The target is the SPI-1 type III secretion system chaperone SpaK, from Enterobacterales.

Target sequence: MNIDIVSLVRLALVESGCDESLLGDFDAHSTISLDFENSPSLLISMVDDNVWIWSKICEAHETILRNNASAILEKIMGGCQFSITEQLQLTENEGYLELRGMVHPGYLESSQRFADALDEFFSHQEDFLRLIR

Starting nanobody, numbered sequentially along the chain: EVQLVESGGGLVQPGGSLTLSCAASGSTSSIKKTAWYRQAPGKKRELVAGINIFGSPNYMDSVKGRFTISRDNAKNSVYLQMNSLRAEDTAVYYCAASDRLFRKGYDYWGQGTLVTVSS

Predicted complex (target, then binder):
Amino acid sequence: MNIDIVSLVRLALVESGCDESLLGDFDAHSTISLDFENSPSLLISMVDDNVWIWSKICEAHETILRNNASAILEKIMGGCQFSITEQLQLTENEGYLELRGMVHPGYLESSQRFADALDEFFSHQEDFLRLIR
Amino acid sequence: EVQLVESGGGLVQPGGSLTLSCAASGSTSSIKKTAWYRQAPGKKRELVAGINIFGSPNYMDSVKGRFTISRDNAKNSVYLQMNSLRAEDTAVYYCAASDRLFRKGYDYWGQGTLVTVSS
């Protein structure tokens, strides 16, 4: 599969009327970053032939997990349509909670399908941020 | 459901100014982006200006430098400040909003407010 993820992201941004300045800097093998003023960046990475959408949502303080475990579990169990596993993953990496999903190939077929995945991920990110506050 | 109500339209002389308002009600916390469209008689509806939840405005070329879109989240309102108005700005102006940031298009529309620029 020859996926030009940079072009897919750029076209989605232009078609939605979003400013291309949301697209951060990158090199040929780096993660694409969509940067926002008041929200965690949306990150897009290629791992082998798979596309991931992910975010570092907050520092992994034990009290966040302890205080919100039931609500977090319920949110994860609610599922995620763009994800090939039908759920997002929540993991701890280097002191941060990371939310991530591997994009189902059907969502890579056009810029508007990929925009659907981005919008869904953004919605989940907002839900998580509201949940742990 | 979201309801949008435009106001502020009217008759204005060339070179004049006018402020349009779009008041949103209902499930307003779900709105990710808002835009102003306009439609002149016999023409297709066209995007004039847009703004998203991060305050990143965009404008059609013919209005850049003359129009300013802004948002007041406390009032659930979006504004279009129109300066240096010209006869070609005459149109019905529509407010539109969407729950989606990256998907193109808008789901909610107001009924429109008429702006007439003439001597």

All structures and binding effects described here are computed, and none has been measured.

## Mutant 1: positions 56 and 57

Changing the binder's Ser56 to Asp and Pro57 to Thr improves predicted binding. In CDR2, Ser56 only grazes target Asp19, whereas Asp56 rests against the target loop at Cys18 and Asp19 and hydrogen bonds to the Asp19 backbone. Binder Phe102 also gains contact with Cys18. The closer fit may outweigh repulsion between the two aspartates, although position 57, which has no stable contact in either form, could contribute through backbone shape. This mutant becomes the parent sequence.

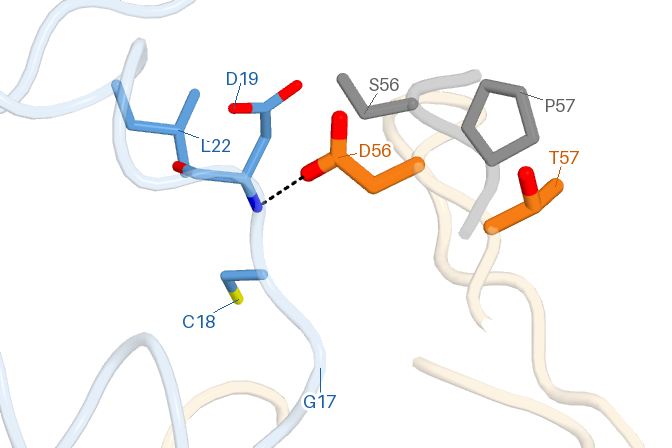
Ser56 to Asp and Pro57 to Thr near target Cys18 and Asp19, with old side chains gray, new ones orange and target residues blue. Throughout, dashed lines are the polar contacts of just the one model drawn; a bond that most other predictions lack is treated as absent in the text.

## Mutant 2: positions 33 and 102

With Lys33 to Leu and Phe102 to Ser, predicted binding is greatly reduced. In the parent sequence, Lys33 in CDR1 just brushes target Ser16, while Phe102 in CDR3 fills a hydrophobic pocket that includes target Leu13, Leu34, Phe36, Leu42 and Leu118. The mutant cannot be placed reliably, but a small, polar serine would probably leave that pocket unfilled. Neither change is kept.

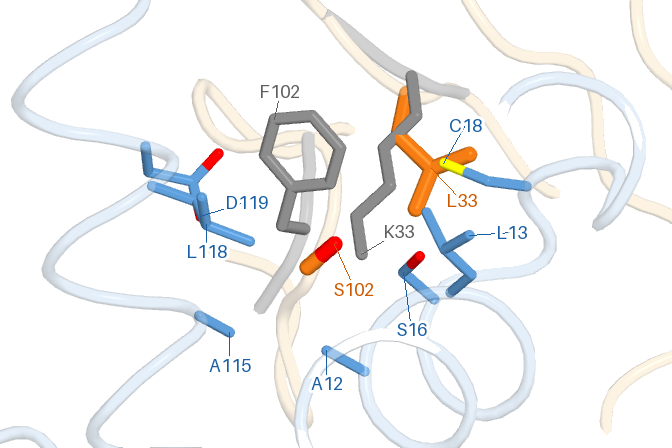
Phe102 to Ser and Lys33 to Leu, overlaid on the parent pose near target Leu13, Ser16 and Leu118.

## Mutant 3: positions 54 and 58

The mutant carrying Phe54 to Val and Asn58 to Gln is predicted to bind more tightly. Val54 in CDR2 still meets target Leu22 and Phe36 but no longer reaches Phe122. Gln58 skims target Ser16 and Gly17, where asparagine skims only Gly17. These contacts do not explain the gain. Both changes enter the parent sequence.

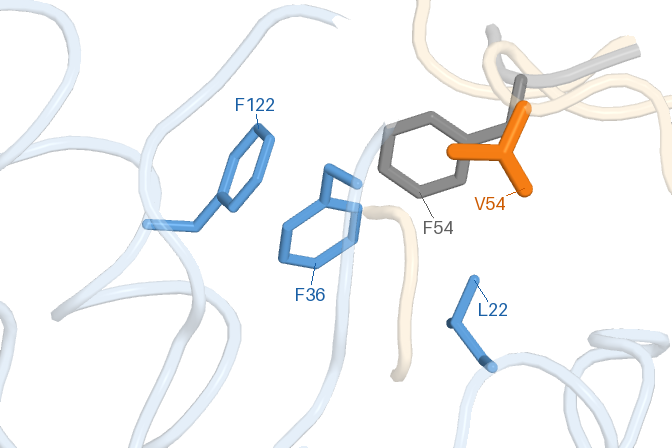
Phe54 to Val beside target Leu22, Phe36 and Phe122.

## Mutant 4: positions 54 and 104

Together, Val54 to Leu and Lys104 to Pro are predicted to diminish binding. Leu54 touches the same target residues as valine. In CDR3, Pro104 stays against target Glu15 but loses lysine's packing and backbone hydrogen bond with Gln112, and binder Arg103 loses its bond to the Gln112 backbone and its packing against target Asp116. Proline's rigid ring and missing amide hydrogen may unsettle this stretch. The parent sequence stands.

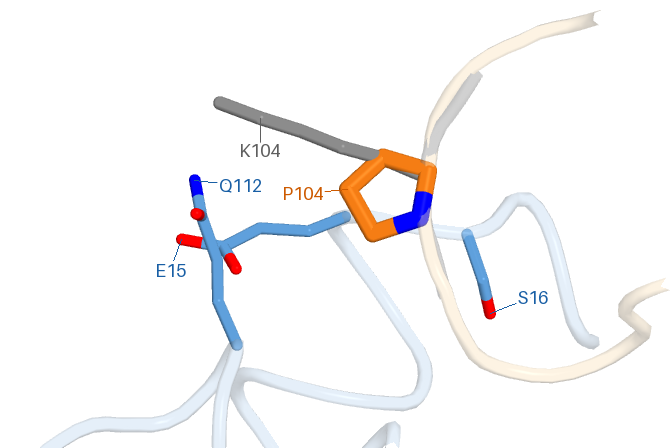
Lys104 to Pro beside target Glu15 and Gln112.

## Mutant 5: positions 52 and 103

Predicted binding falls sharply with Asn52 to Ser and Arg103 to Tyr. Arg103 grips a target helix through a salt bridge to Asp116 and hydrogen bonds to Gln112 and Asp119, while the uncharged tyrosine makes only glancing contact. Ser52 gives up a faint touch on target Gly17 and Cys18, and binder Asp56 loses its hold on that loop. New contacts from binder Val54 to target Phe122 and binder Phe102 to target Ser16 apparently cannot compensate. Both changes are dropped.

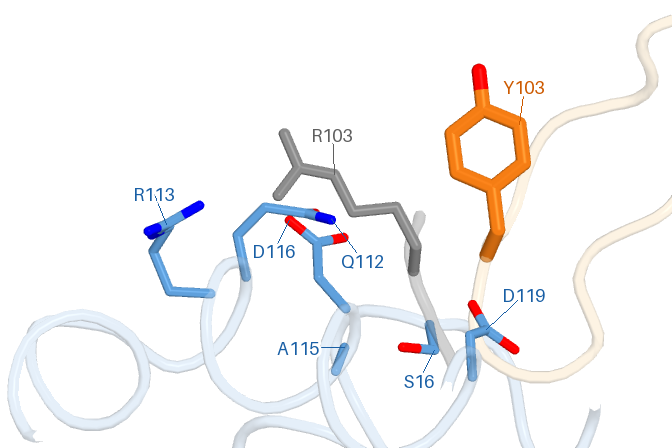
Arg103 to Tyr near target Gln112, Asp116 and Asp119.

## Mutant 6: positions 54 and 101

Val54 to Phe, paired with Leu101 to Val, is predicted to boost binding. The restored ring at 54 reaches target Phe122 as well as Leu22 and Phe36. Val101 loses leucine's contact with target Cys18 but retains the backbone hydrogen bonds to Ser16 and Asp119. Aromatic packing may help, yet mutant 3 improves with the opposite change at 54, so the ring cannot take the credit alone. This is the new parent sequence.

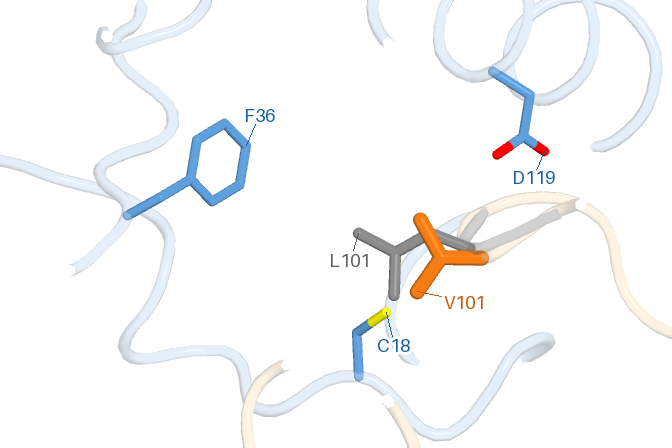
Leu101 to Val near target Cys18, Phe36 and Asp119.

## Mutant 7: positions 56 and 101

With Asp56 to Glu and Val101 to Thr, the nanobody is predicted to bind far more weakly. Glu56 keeps aspartate's contacts, remains near the like charge of target Asp19 and adds target Leu22. Thr101 preserves valine's backbone bonds. The contacts leave so large a loss unexplained, although partly burying a hydroxyl or a displaced carboxylate could be costly. The parent sequence is retained.

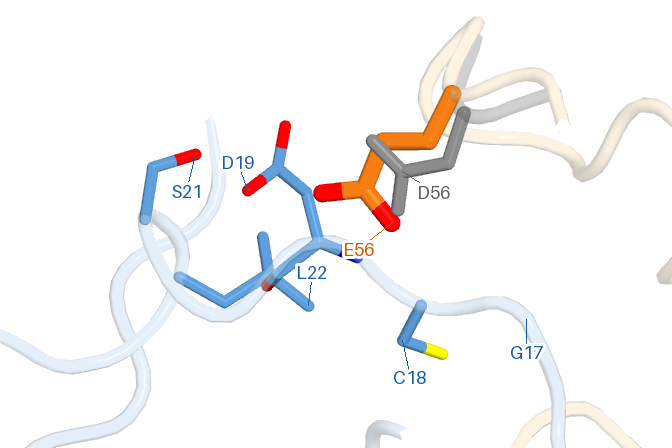
Asp56 to Glu beside target Cys18, Asp19 and Leu22.

## Mutant 8: positions 32 and 52

Introducing Lys32 to Tyr and Asn52 to Tyr strongly reduces predicted binding. Lys32 in CDR1 lies against target Phe122 and forms a salt bridge with Glu126, while Asn52 lightly touches target Gly17 and Cys18. The mutant has no dependable pose, so lost charge pairing at 32 and crowding at 52 are only possible causes. Neither change carries forward.

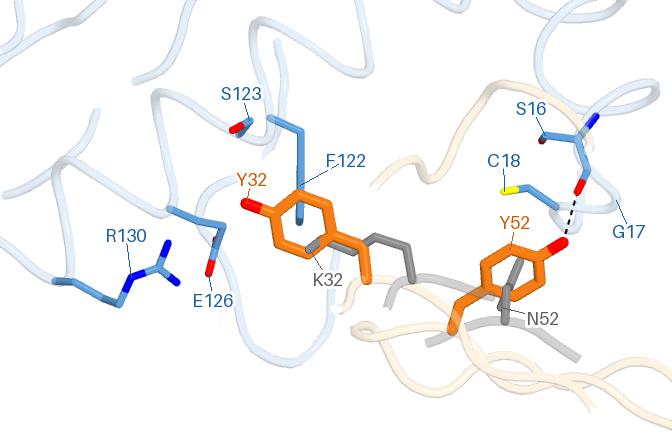
Lys32 to Tyr and Asn52 to Tyr near target Gly17, Cys18, Phe122 and Glu126.

## Mutant 9: positions 54 and 102

Phe54 to Leu and Phe102 to Trp are predicted to diminish binding severely. Both parent rings contact target Phe36 and Phe122, with Phe102 seated in the leucine-rich pocket. Tryptophan may be too large for that space, but the mutant's placement is uncertain and Leu54 may share responsibility. Both phenylalanines stay.

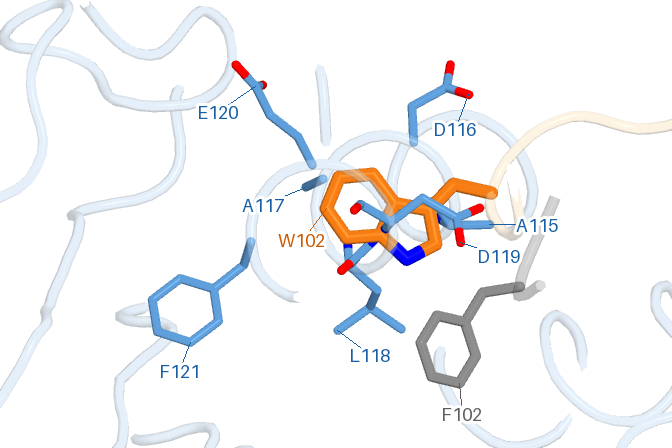
Phe102 to Trp, overlaid on the parent pose near target Ala115, Leu118 and Asp119.

## Mutant 10: positions 100 and 103

Predicted binding is reduced by Arg100 to Lys with Arg103 to Asn. Both arginines form salt bridges with target Asp116. Lys100, although still positive, keeps only its packing against target Asp119. Asn103 hydrogen bonds to Asp116 and retains the backbone bond to Asp119, but it and binder Lys104 lose their bonds to target Gln112. This acidic helix seems to suit arginine's reach and broad charged group. The parent sequence keeps both arginines.

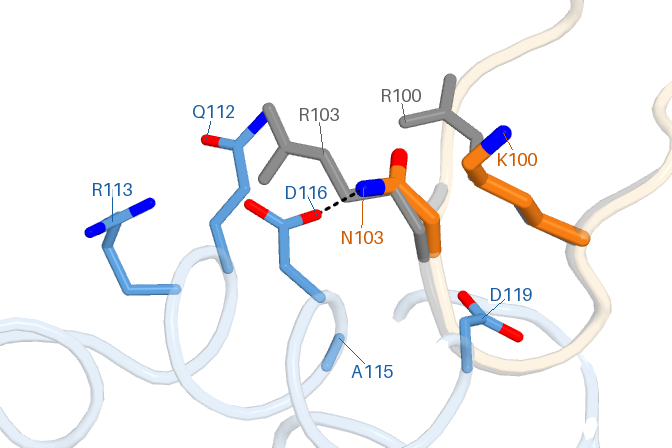
Arg103 to Asn and Arg100 to Lys beside target Gln112, Asp116 and Asp119.

## Mutant 11: positions 100 and 102

The combination of Arg100 to Lys and Phe102 to Asp is predicted to bind much more weakly. No trustworthy pose emerges. In the parent arrangement, Asp102 would put a negative charge into the hydrophobic pocket next to target Asp119. Since Lys100 also appears in the milder loss of mutant 10, the aspartate is the likelier main cause. The mutant is set aside.

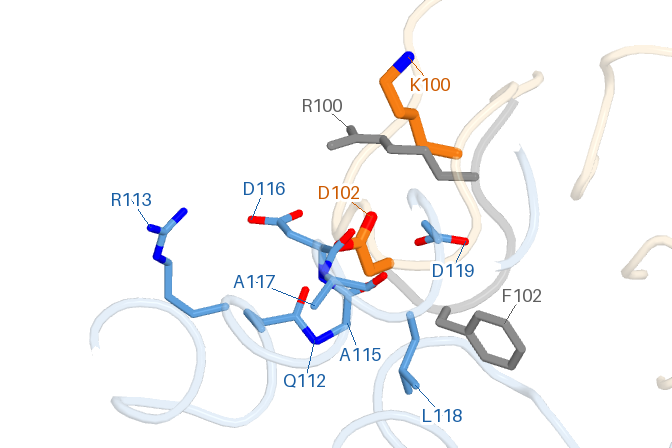
Phe102 to Asp and Arg100 to Lys, overlaid on the parent pose near target Asp116, Leu118 and Asp119.

## Mutant 12: positions 56 and 100

Asp56 to Ser with Arg100 to Tyr leaves predicted binding greatly reduced. Ser56 still touches target Cys18 and bonds to the Asp19 backbone, but no longer packs against Asp19. Tyr100 rests on target Asp119 without the salt bridge to Asp116. Binder Val101 also loses its bond to target Ser16, and binder Phe102 its contacts with target Phe36 and Phe122, suggesting that CDR3 sits less snugly. Neither change is adopted.

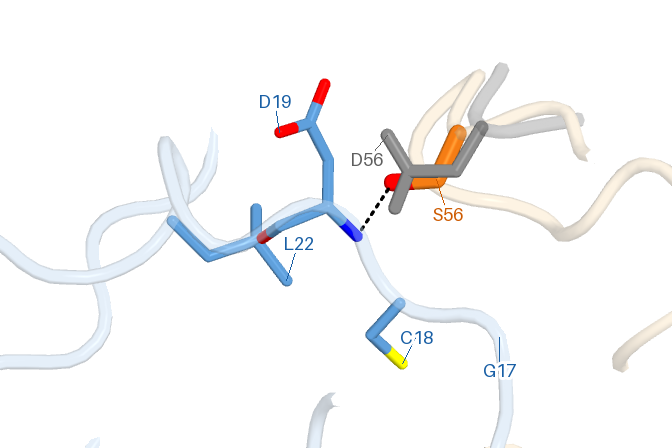
Asp56 to Ser beside target Cys18 and Asp19.

## Mutant 13: positions 56 and 102

A large drop in predicted binding follows Asp56 to Met and Phe102 to Tyr. Met56 adds contact with target Leu22 but forfeits the hydrogen bond to the Asp19 backbone. Tyr102 remains in the pocket yet loses target Phe36, Leu42 and Phe122, perhaps because its hydroxyl fits poorly among nonpolar side chains. Binder Val101 picks up Phe122 while losing its bond to target Ser16. The parent sequence is kept.

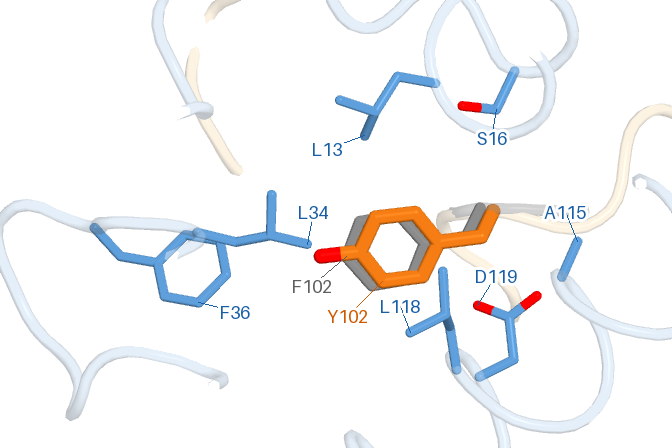
Phe102 to Tyr among target Leu13, Leu34, Phe36 and Leu118.

## Mutant 14: positions 53 and 102

After Ile53 to Glu and Phe102 to Leu, the binder is predicted to bind far more weakly. Ile53 in CDR2 offers target Phe122 a nonpolar surface that glutamate would make charged, and leucine may underfill the pocket occupied by binder Phe102. The modelled complex is too uncertain to support either explanation directly. Both changes are discarded.

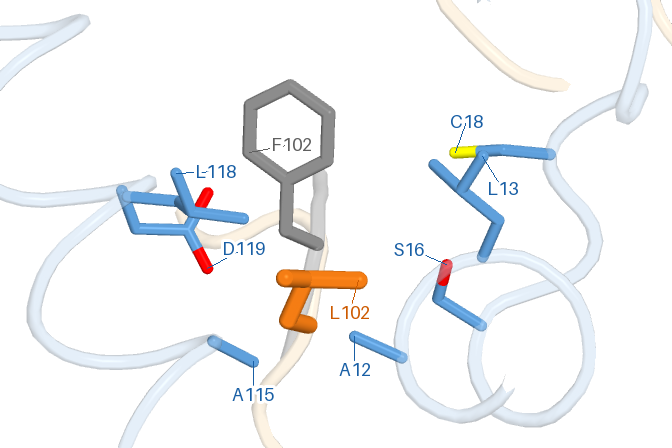
Phe102 to Leu, overlaid on the parent pose near target Leu13, Cys18 and Leu118.

## Mutant 15: positions 32 and 100

Lys32 to Arg and Arg100 to Asn greatly diminish predicted binding. The parent residues form salt bridges with target Glu126 and Asp116, respectively. Arg32 preserves the charge in a bulkier form, while the short, neutral Asn100 cannot form a salt bridge. That loss is a plausible cause, though no reliable pose shows the new contacts. The parent sequence stays as it is.

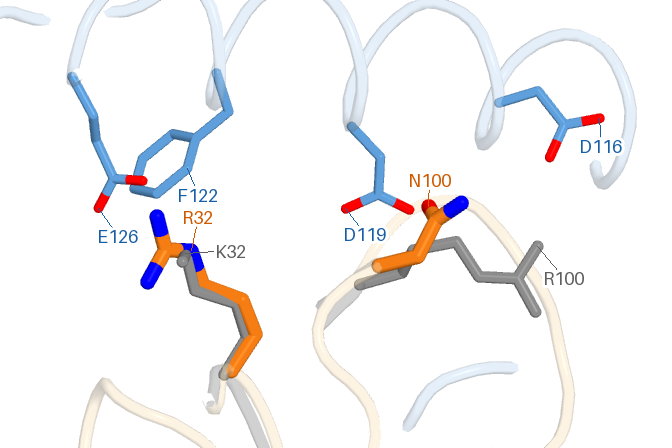
Lys32 to Arg and Arg100 to Asn, overlaid on the parent pose near target Asp116, Asp119, Phe122 and Glu126.

## What the predictions favor

Mutant 6 ranks highest and is predicted to bind much more tightly than the start. It carries Ser56 to Asp, Pro57 to Thr, Asn58 to Gln and Leu101 to Val, and its interface is modelled with confidence.

Final sequence: EVQLVESGGGLVQPGGSLTLSCAASGSTSSIKKTAWYRQAPGKKRELVAGINIFGDTQYMDSVKGRFTISRDNAKNSVYLQMNSLRAEDTAVYYCAASDRVFRKGYDYWGQGTLVTVSS

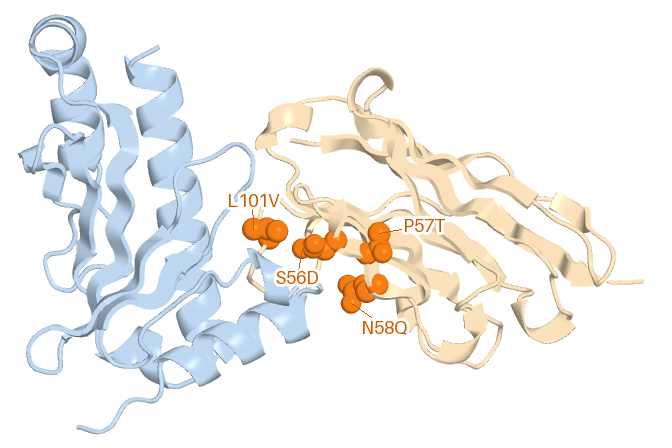
The final complex, with the target pale blue, the binder pale orange and side chains that differ from the start as orange spheres.

Every mutant pairs two changes, so preferences at single positions are inferences. The predictions most consistently favor phenylalanine at binder position 102, filling SpaK's hydrophobic pocket. Around it they favor arginines at 100 and 103 facing target Asp116, a nonpolar residue such as valine at 101, and a CDR3 backbone able to hydrogen bond with target Ser16, Gln112 and Asp119.

Outside CDR3, they favor binder Lys32 opposite target Glu126, Asp56 against the target loop at Cys18 and Asp19, and hydrophobic side chains at 53 and 54, with either phenylalanine or valine serving at 54. They argue against smaller, larger or more polar residues at 102, proline at 104, and giving up the salt bridges. Even conservative changes, such as Glu56 together with Thr101, can carry a large predicted cost.